# Fitting an Antibody Fv to the Archaeal Ribosomal Protein eL18

The target is large ribosomal subunit protein eL18 from a Nitrososphaeria archaeon, possibly a single domain of it. The chosen site poses a mixed chemical problem. A helix offers arginine and glutamate beside small, greasy alanine and valine side chains, a strand presents exposed backbone, and the nearby loops are rich in glycine. A binder must satisfy the charges, cover the greasy patches and fit closely against the backbone, all at once. Every structure and every outcome here is computed, not measured.

Target sequence: MKKKSENPVLKETIEALKKVAEGRNEAFWSSVLEKLSSPRSRMSVVNVGKISRLTKENDLVLVPGKLLGGGLIDHPVKVGALSASRSAVEKITAVGGSVMSLTDLAKQNPRGSGIIVMGG

Starting design, an antibody Fv: VH: QVQLQQSRAELARPGASVKMSCKASGYTLTYSDIQWVKQRPGQALEWIGYIYFGDLSTKNNQKFKDKATLTADKSSSTAYMQLSSLTSDDSAVYYCAREDAGLHYWGQGTTLTVSS VL: DIVLTQSPAILSVTPGDSVSLSCRASQSISKYLHWYQQRSHESPRLLITYASTLASGIPSRFSGNGSGTDFTLNINSVETEDFGMYFCQQLGSTPYTFGGGTKLEIK

Computed backbone of the complex, before any changes:
Amino acid sequence: MKKKSENPVLKETIEALKKVAEGRNEAFWSSVLEKLSSPRSRMSVVNVGKISRLTKENDLVLVPGKLLGGGLIDHPVKVGALSASRSAVEKITAVGGSVMSLTDLAKQNPRGSGIIVMGG
Amino acid sequence: QVQLQQSRAELARPGASVKMSCKASGYTLTYSDIQWVKQRPGQALEWIGYIYFGDLSTKNNQKFKDKATLTADKSSSTAYMQLSSLTSDDSAVYYCAREDAGLHYWGQGTTLTVSS
Amino acid sequence: DIVLTQSPAILSVTPGDSVSLSCRASQSISKYLHWYQQRSHESPRLLITYASTLASGIPSRFSGNGSGTDFTLNINSVETEDFGMYFCQQLGSTPYTFGGGTKLEIK
Repeated sequence: MKKKSENPVLKETIEALKKVAEGRNEAFWSSVLEKLSSPRSRMSVVNVGKISRLTKENDLVLVPGKLLGGGLIDHPVKVGALSASRSAVEKITAVGGSVMSLTDLAKQNPRGSGIIVMGG
Repeated sequence: QVQLQQSRAELARPGASVKMSCKASGYTLTYSDIQWVKQRPGQALEWIGYIYFGDLSTKNNQKFKDKATLTADKSSSTAYMQLSSLTSDDSAVYYCAREDAGLHYWGQGTTLTVSS
Repeated sequence: DIVLTQSPAILSVTPGDSVSLSCRASQSISKYLHWYQQRSHESPRLLITYASTLASGIPSRFSGNGSGTDFTLNINSVETEDFGMYFCQQLGSTPYTFGGGTKLEIK
């Protein structure tokens, strides 16, 4: 038997998203679950500057990996991330946006409509 | 509705330690700071430090480096502050506040009285 | 540490007057400054975020401006409920220091 530590945030996130995937919009959240099962997707990095270049005001963004604070952003977005650095959260909130868990993004958007996936 | 509930008032003797709590209800603190602030009667606010719930990292004001220790329990959405080696200068009201584009949500404060 | 100097220390006014409260930072903090009101025996209340953005639920008679080192909180037509202490806080770098406050009192 292996002696791997499990990421409890990841485990909780997967369990919560499985419940959302049982609903009407199983395809989108099932695709997100597949990304979360991949270490490559979970280790991928999305910087705030990339979000700024690829989004418009009030877009919804999903980051299956890490949200980091590199670059600048000048408009509000709502970002759900598996993990987020404090600097990323600070920069996004400073322009009127928000950062949330993937679980909260799923609860607010069970169909996944209009969500832009970045990374992974 | 978001609320920050702080622990009860404390009476302590010089040299002792106390541990205060700040529990969030109505919302989780996944990517939020809890900041701690000291205010002696009739005095300005003093920033003690924060704990970031995203990774439990902390930052302390150097003035409070050996005085205040900030910890948290993510599963219960509770932040803690331990004050050590108490003196009369530590008598104050201590607030916790949640970062949400500024300190939007404040606890009711915990009053600490240190008397010989 | 970034020092915030608030002036005046005490401002005595009559309801209906318009006032400006100053907060000066010892080095540039861009727009990373918040304003708070604290009435006697109460927790502070956020008024303005990031120098100029009015916080949710705050009356429009409050406004803020400034960037860099010089910041102003404006209260247009002071009401009786506005008397109390006003603090600025910088978030440009840790420690996130507060100013010493301005007491707004009835003349």

Residues are numbered sequentially along each chain, not by an antibody scheme. In the starting model, VH Tyr31 hydrogen-bonds to the target's backbone at Ala81, Leu82 and Ser83 and packs against the strand around Val99 and Met100. VH Asp33 forms a salt bridge with the target's Arg86, which VH Tyr50 also touches. VH Tyr52 bonds to the backbone of Ala84 and packs against Arg86 and Val89. From the other chain, VL Tyr50 rests on Ala94 and VL Tyr96 hydrogen-bonds to Arg86. Each variant below is compared with the best design so far, and its mutations are kept only if binding is predicted to improve.

## VH D33F, Y50V, Y52W and VL Y96F

Combining D33F, Y50V and Y52W in VH with Y96F in VL is predicted to impair binding severely, so the starting design stands. Three of the four original residues touch the target's Arg86 through a salt bridge or a hydrogen bond, or by packing, and VH Tyr52 also bonds to the Ala84 backbone. The model gives no reliable placement for the variant, so its new contacts are unknown. A likely reason is that Arg86 loses its charged and polar partners together, though no single mutation can be blamed.

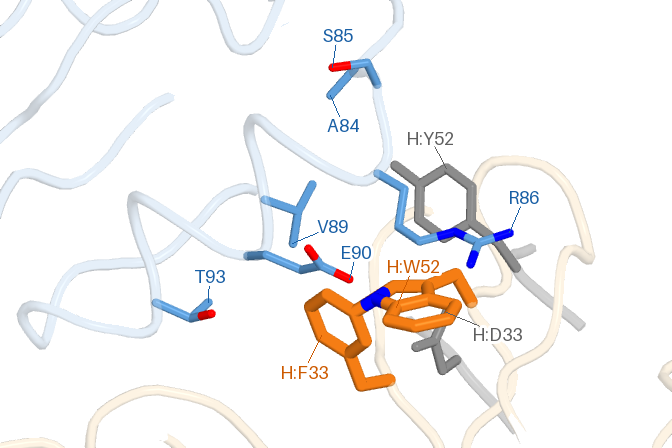
VH Y52W and D33F near the target's Ala84, Ser85, Arg86, Val89, Glu90 and Thr93, with the old side chain gray, the new one orange and the target blue. In every panel, a dashed line is a polar contact in that particular model; the text counts only contacts that most of the models share.

## VH D100G and A101G

With D100G and A101G in the third VH loop, predicted affinity rises, and both mutations are carried forward. Neither original side chain has a steady contact with the target, and the new glycines only graze Thr93. Elsewhere, VL Tyr32 now packs on the target's Ala94. Perhaps the smaller loop residues let the two surfaces settle closer, but the pair was tested together.

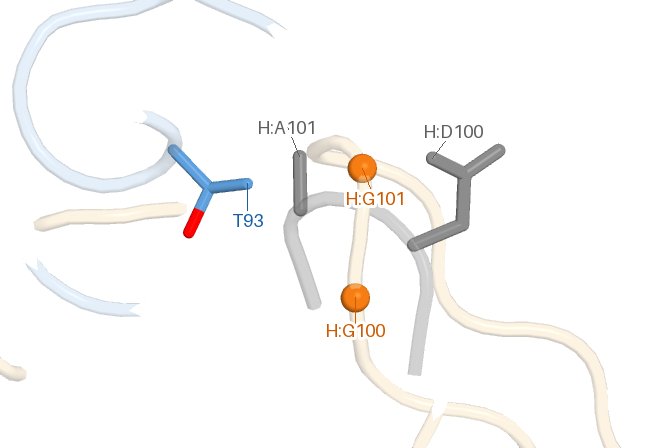
VH A101G and D100G near the target's Thr93, with the old binder laid onto the new pose.

## VH Y31L and G101S

The variant with Y31L and G101S is less likely to bind, by the model, and the best design so far is unchanged. Tyr31 bonds to the backbone of Ala81, Leu82 and Ser83 and packs on Ser83, Ala84, Val89, Val99 and Met100. Leu31 keeps only the packing on Ser83, Ala84 and Met100. Residue 101 grazes Thr93 either way. Leucine's lack of an aromatic ring may explain the narrower packing, although G101S cannot be excluded as a contributor.

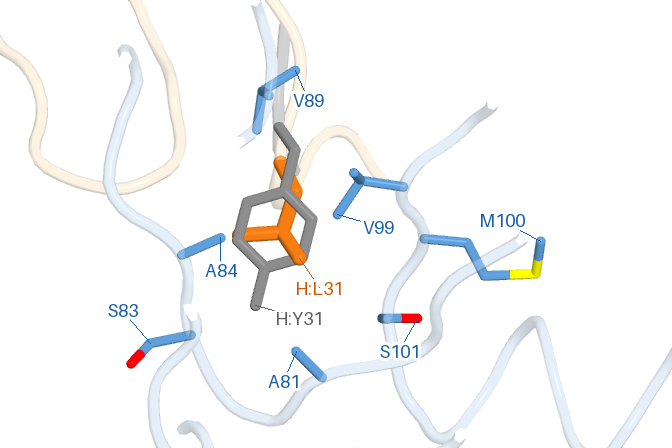
VH Y31L near the target's Ala81, Ser83, Ala84, Val89, Val99, Met100 and Ser101.

## VH T30Y and Y31M

Pairing T30Y with Y31M makes predicted affinity fall steeply, and neither mutation is kept. The new Tyr30 reaches the target's Val9 and Ser101, where Thr30 only grazed Ser101. Met31 still packs on much of the strand but loses Tyr31's backbone hydrogen bonds, and VL Tyr96 loses its bond to Glu90. Methionine is greasy but not aromatic, which may make it a poor stand-in for tyrosine. The contacts alone do not account for so large a drop.

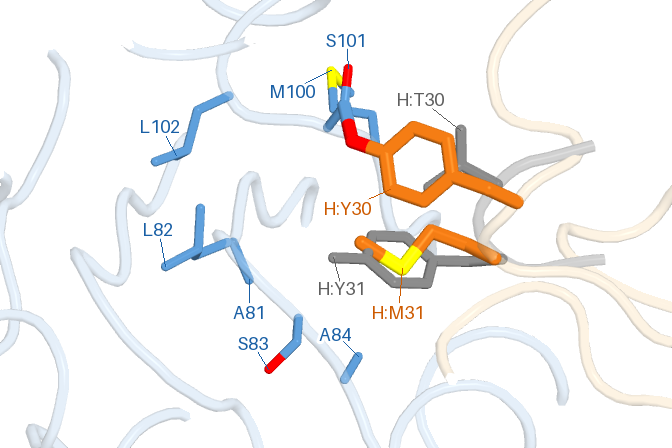
VH Y31M and T30Y near the target's Ala81, Leu82, Ser83, Ala84, Met100, Ser101 and Leu102.

## VH Y50G, Y52W and VL Y32D, Y96F

When Y50G and Y52W in VH join Y32D and Y96F in VL, binding is predicted to suffer badly, and the best design so far stays in place. It uses VH Tyr50 and VL Tyr96 to hydrogen-bond to Arg86, VH Tyr52 to cover Ser85, Arg86 and Val89, and VL Tyr32 to pack on Ala94. No dependable pose emerges for the variant. Glycine has no side chain with which to replace Tyr50's contacts, a plausible part of the loss, but the four effects cannot be separated.

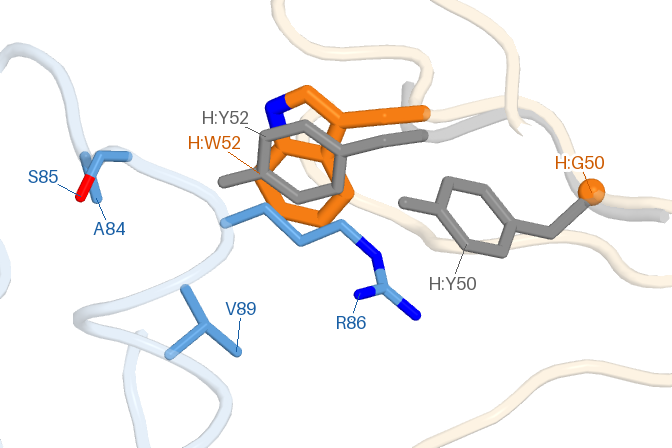
VH Y52W and Y50G near the target's Ala84, Ser85, Arg86 and Val89, with the variant laid onto the earlier design's pose.

## VH G101L and G102H

Replacing the two loop glycines through G101L and G102H leaves predicted affinity about where it was, so the glycines remain. Leu101 now packs on the target's Gly96, whereas Gly101 merely brushed Thr93. His102, like Gly102, has no steady contact. Meanwhile, VL Tyr96 gives up its hydrogen bond to Glu90. The small greasy gain and the polar loss may roughly cancel.

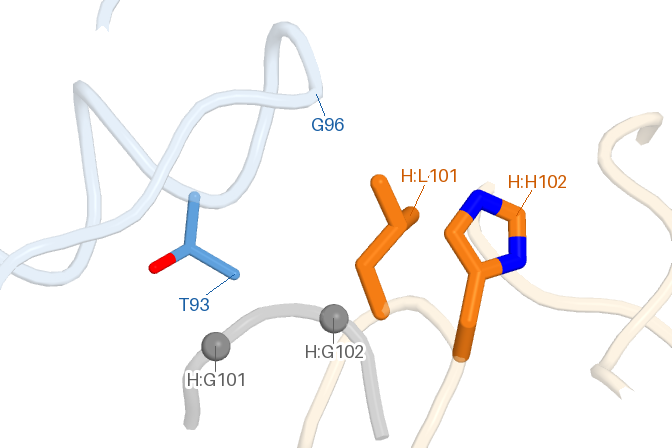
VH G101L and G102H near the target's Thr93 and Gly96, with the old binder laid onto the new pose.

## VL Y96R

The single mutation Y96R is predicted to impair binding, and Tyr96 is retained. That tyrosine hydrogen-bonds to both Arg86 and Glu90 of the target. Arg96 instead brings a positive charge close to Arg86, and VL Tyr32 loses its packing on Ala94. Repulsion between like charges is the likely reason, and here no second mutation clouds the comparison.

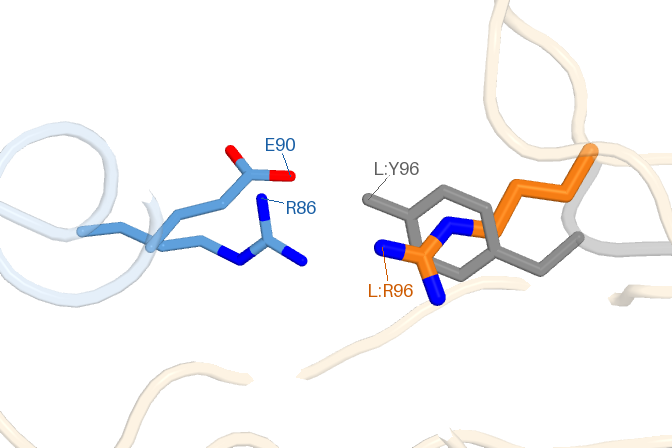
VL Y96R near the target's Arg86 and Glu90.

## VH Y31D, Y52W, G101R and VL Y32N

Taken together, Y31D, Y52W and G101R in VH and Y32N in VL leave the variant far less likely to bind, by the model. None is carried forward. The original tyrosines at VH 31 and 52 cover the strand and the start of the helix, while VL Tyr32 packs on Ala94. The variant has no reliable pose from which to read new contacts. Asp31 would put a small, charged group where an aromatic ring had packed, which may contribute to the loss, but the other three mutations may matter as well.

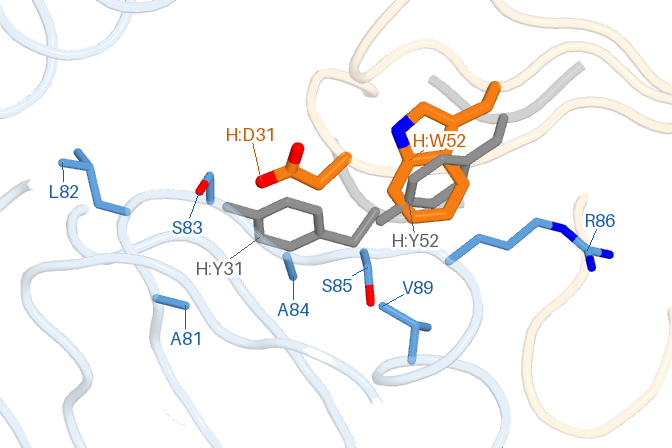
VH Y31D and Y52W near the target's Ala81, Leu82, Ser83, Ala84, Ser85, Arg86 and Val89, with the variant laid onto the earlier design's pose.

## VH D33P and VL T53R

Introducing D33P in VH and T53R in VL is predicted to weaken binding greatly, and both positions revert. VH Asp33 pairs with Arg86 in a salt bridge, whereas VL Thr53 has no steady contact to lose. Since the variant's placement is uncertain, the role of Arg53 remains unknown. Proline cannot supply the negative charge that faces Arg86, one possible cause of the drop.

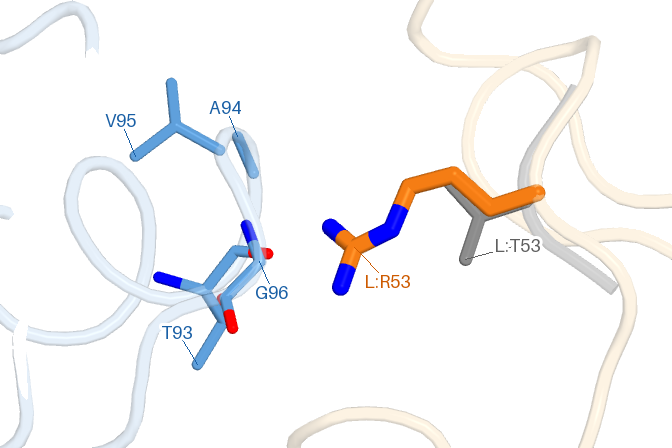
VL T53R near the target's Thr93, Ala94, Val95 and Gly96, with the variant laid onto the earlier design's pose.

## VH G101A and VL Y50D

For the variant joining G101A in VH to Y50D in VL, predicted affinity falls sharply, and the best design so far is untouched. VL Tyr50 packs on the target's Thr93 and Ala94, while VH Gly101 only skims Thr93. The modelled pose is too uncertain to show what replaces them. Aspartate is small and charged, a poor match for the greasy contact with Ala94, so Y50D may be the costlier change. The pairing leaves that unproven.

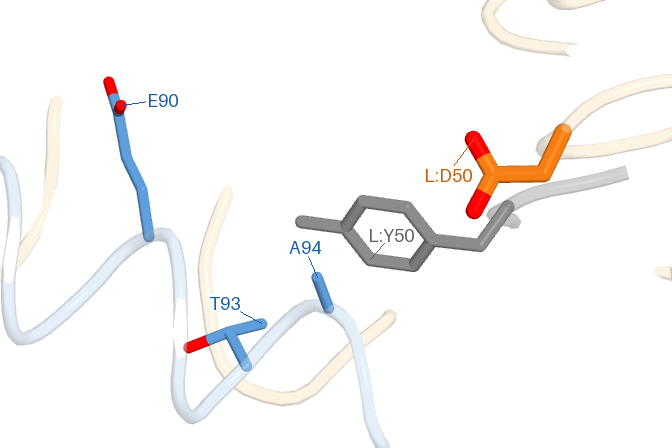
VL Y50D near the target's Glu90, Thr93 and Ala94.

## VH Y31R

Y31R, made alone, is predicted to impair binding severely, and Tyr31 stays. The tyrosine bonds to the strand's backbone and packs from Ser83 to Met100. With arginine, the model finds no trustworthy arrangement. A long, positively charged side chain probably suits this largely greasy pocket badly.

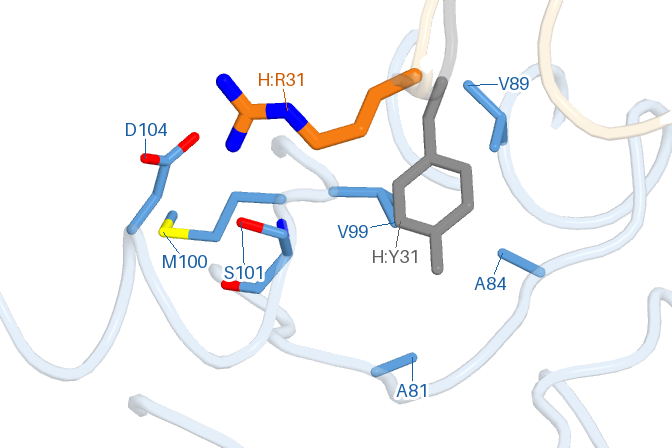
VH Y31R near the target's Ala81, Ala84, Val89, Val99, Met100, Ser101 and Asp104, with the variant laid onto the earlier design's pose.

## VH Y31W, G101S and VL Y32G, Y50W

Y31W and G101S in VH, combined with Y32G and Y50W in VL, make a variant that is much less likely to bind, by the model. All four mutations are dropped. They alter the packing tyrosine on the strand, the loop residue near Thr93 and both VL tyrosines beside Ala94. Their new contacts cannot be read with confidence. Tryptophan is aromatic but larger than tyrosine, so crowding at VH 31 is possible, though not isolated here.

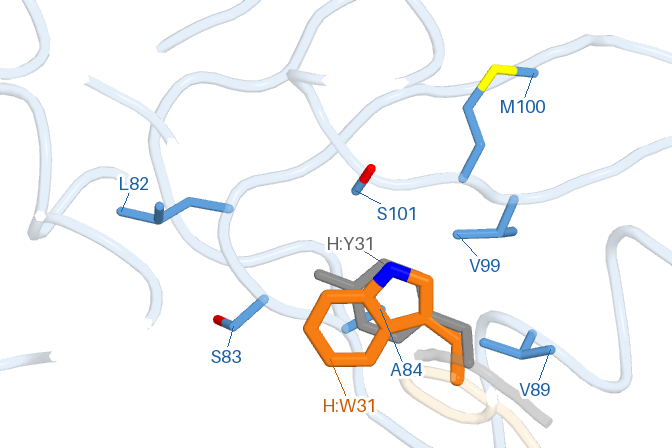
VH Y31W near the target's Leu82, Ser83, Ala84, Val89, Val99, Met100 and Ser101.

## VH Y31F

The lone mutation Y31F is predicted to improve binding, and Phe31 joins the two glycines in the best design so far. Phe31 gives up Tyr31's hydrogen bonds to the Ala81, Leu82 and Ser83 backbone but still packs on Ser83, Ala84, Val99 and Met100. VH Tyr50 also loses its hydrogen bond to Arg86. The gain despite these losses suggests that the aromatic ring matters more here than the hydroxyl group.

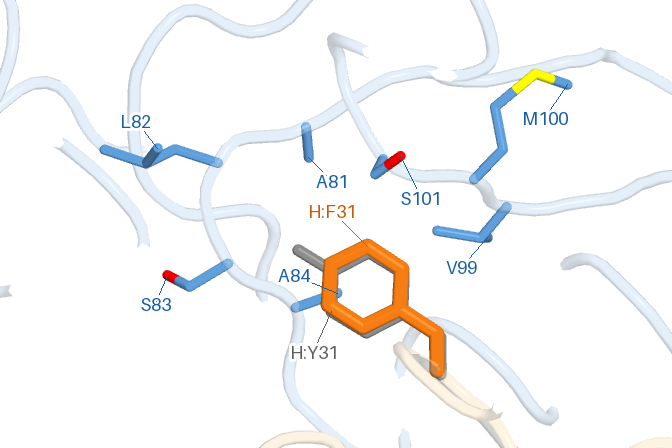
VH Y31F near the target's Ala81, Leu82, Ser83, Ala84, Val99, Met100 and Ser101.

## VH D33L and G102K

Adding D33L and G102K raises predicted affinity, and both are carried forward. Asp33's salt bridge with Arg86 disappears, and Leu33 packs on Val89 and Glu90 instead. Lys102 hydrogen-bonds to Asn58, and its backbone pairs with that of Gly96. The whole pose shifts: VH Thr28 gains a hydrogen bond to Asp104 and Phe31 reaches Leu82 and Ser101, while VL Lys31, Tyr50 and Tyr96 lose contacts. Greasy packing by Leu33 may help offset the lost salt bridge, but the two mutations share the credit.

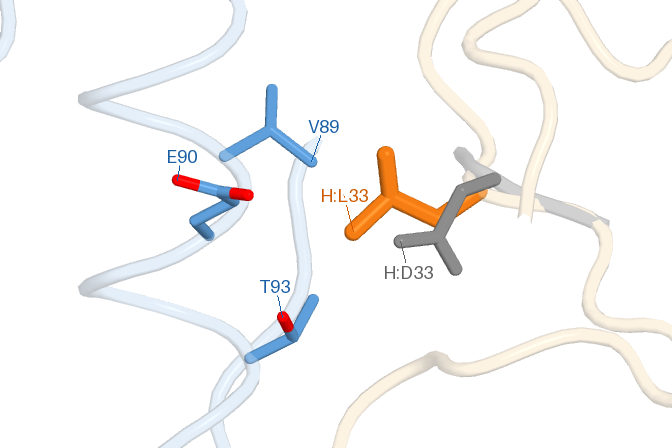
VH D33L near the target's Val89, Glu90 and Thr93, with the old binder laid onto the new pose.

## VH F31Y, Y52F, G101A and VL T53H

Putting F31Y, Y52F and G101A in VH alongside T53H in VL brings no clear change in predicted affinity, so the best design so far is kept. Tyr31 regains a bond to the Leu82 backbone, but Phe52 loses the one to Ala84. VL His53 hydrogen-bonds to Glu57 and packs on His75 and Pro76, where Thr53 barely reached. Against that, Ala101 loses a backbone bond to Gly97, and Lys102 loses its bonds to Asn58 and Gly96 and sits near Lys78. These gains and losses may balance.

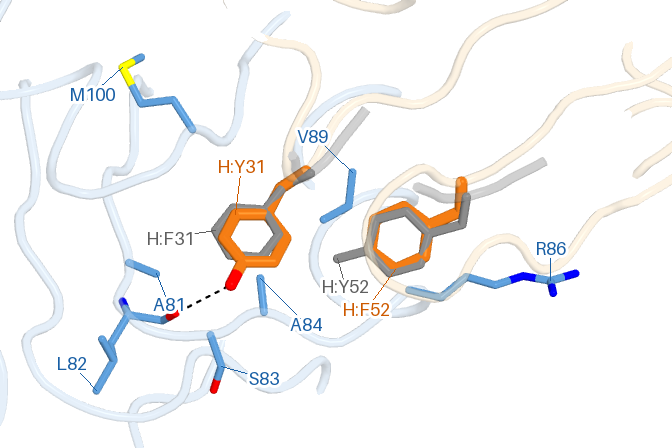
VH F31Y and Y52F near the target's Ala81, Leu82, Ser83, Ala84, Arg86, Val89 and Met100.

## VH T28S, E99I, L103N and VL T53F

A variant carrying T28S, E99I and L103N in VH and T53F in VL is more likely to bind, by the model, and all four mutations are accepted. Ser28 keeps Thr28's hydrogen bond to Asp104. Residue 99 still only grazes Thr93, and residue 103 remains without steady contact. VL Phe53 packs on Glu57, His75 and Pro76, well beyond Thr53's slight touch. That larger aromatic surface is a reasonable explanation, but the other three mutations are not ruled out.

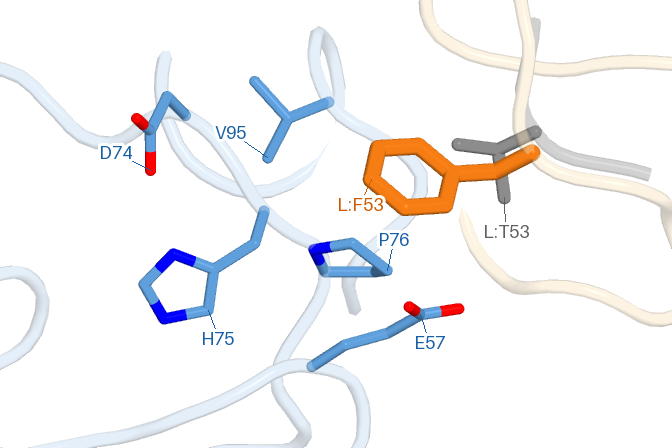
VL T53F near the target's Glu57, Asp74, His75, Pro76 and Val95.

## The finished design

This last variant is the overall best, and its binding is predicted to be far better than that of the starting design. Its modelled interface is confident.

Final design: VH: QVQLQQSRAELARPGASVKMSCKASGYSLTFSLIQWVKQRPGQALEWIGYIYFGDLSTKNNQKFKDKATLTADKSSSTAYMQLSSLTSDDSAVYYCARIGGKNHYWGQGTTLTVSS VL: DIVLTQSPAILSVTPGDSVSLSCRASQSISKYLHWYQQRSHESPRLLITYASFLASGIPSRFSGNGSGTDFTLNINSVETEDFGMYFCQQLGSTPYTFGGGTKLEIK

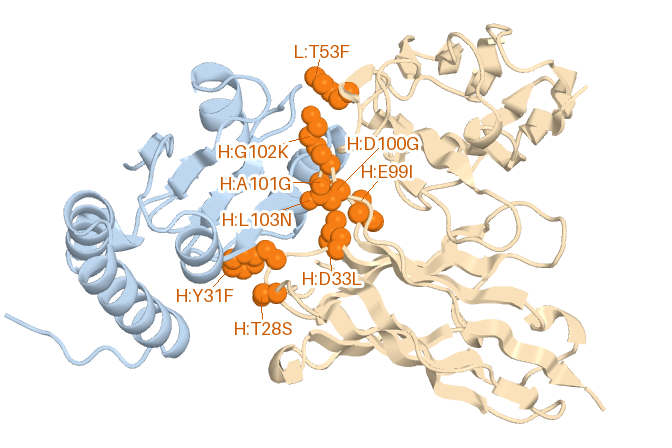
The whole final complex, with the target pale blue, the binder pale orange and the side chains that differ from the start shown as orange spheres.

## What this target wants from a binder

The predictions favor an aromatic ring at VH 31, set against Leu82, Ala84, Val99 and Met100. Phenylalanine surpasses tyrosine in the direct comparison, while arginine alone is strongly disfavored. Leucine, methionine, aspartate and tryptophan also accompany losses, but always with other mutations.

At VH 33, leucine against Val89 and Glu90 appears in a better variant, so the salt bridge to Arg86 seems dispensable, at least alongside G102K. At VH 52, tyrosine is the safest choice: tryptophan appears only in poor combinations, and phenylalanine in a neutral one. Tyrosine also remains at VH 50, where it meets Arg86 and Glu90 in the final model. Valine and glycine there belong to failed combinations.

In the third VH loop, a small residue at 101 allows close backbone contact with Gly96 and Gly97, and lysine at 102 can reach Asn58. On VL, an aromatic side chain at 53 suits the patch formed by Glu57, His75 and Pro76, and tyrosines at 32 and 50 remain sensible beside Ala94 and Val95. The clearest warning on this chain is to avoid arginine at 96, where it crowds Arg86 with like charge. The other lessons from combined mutations are best held as hypotheses.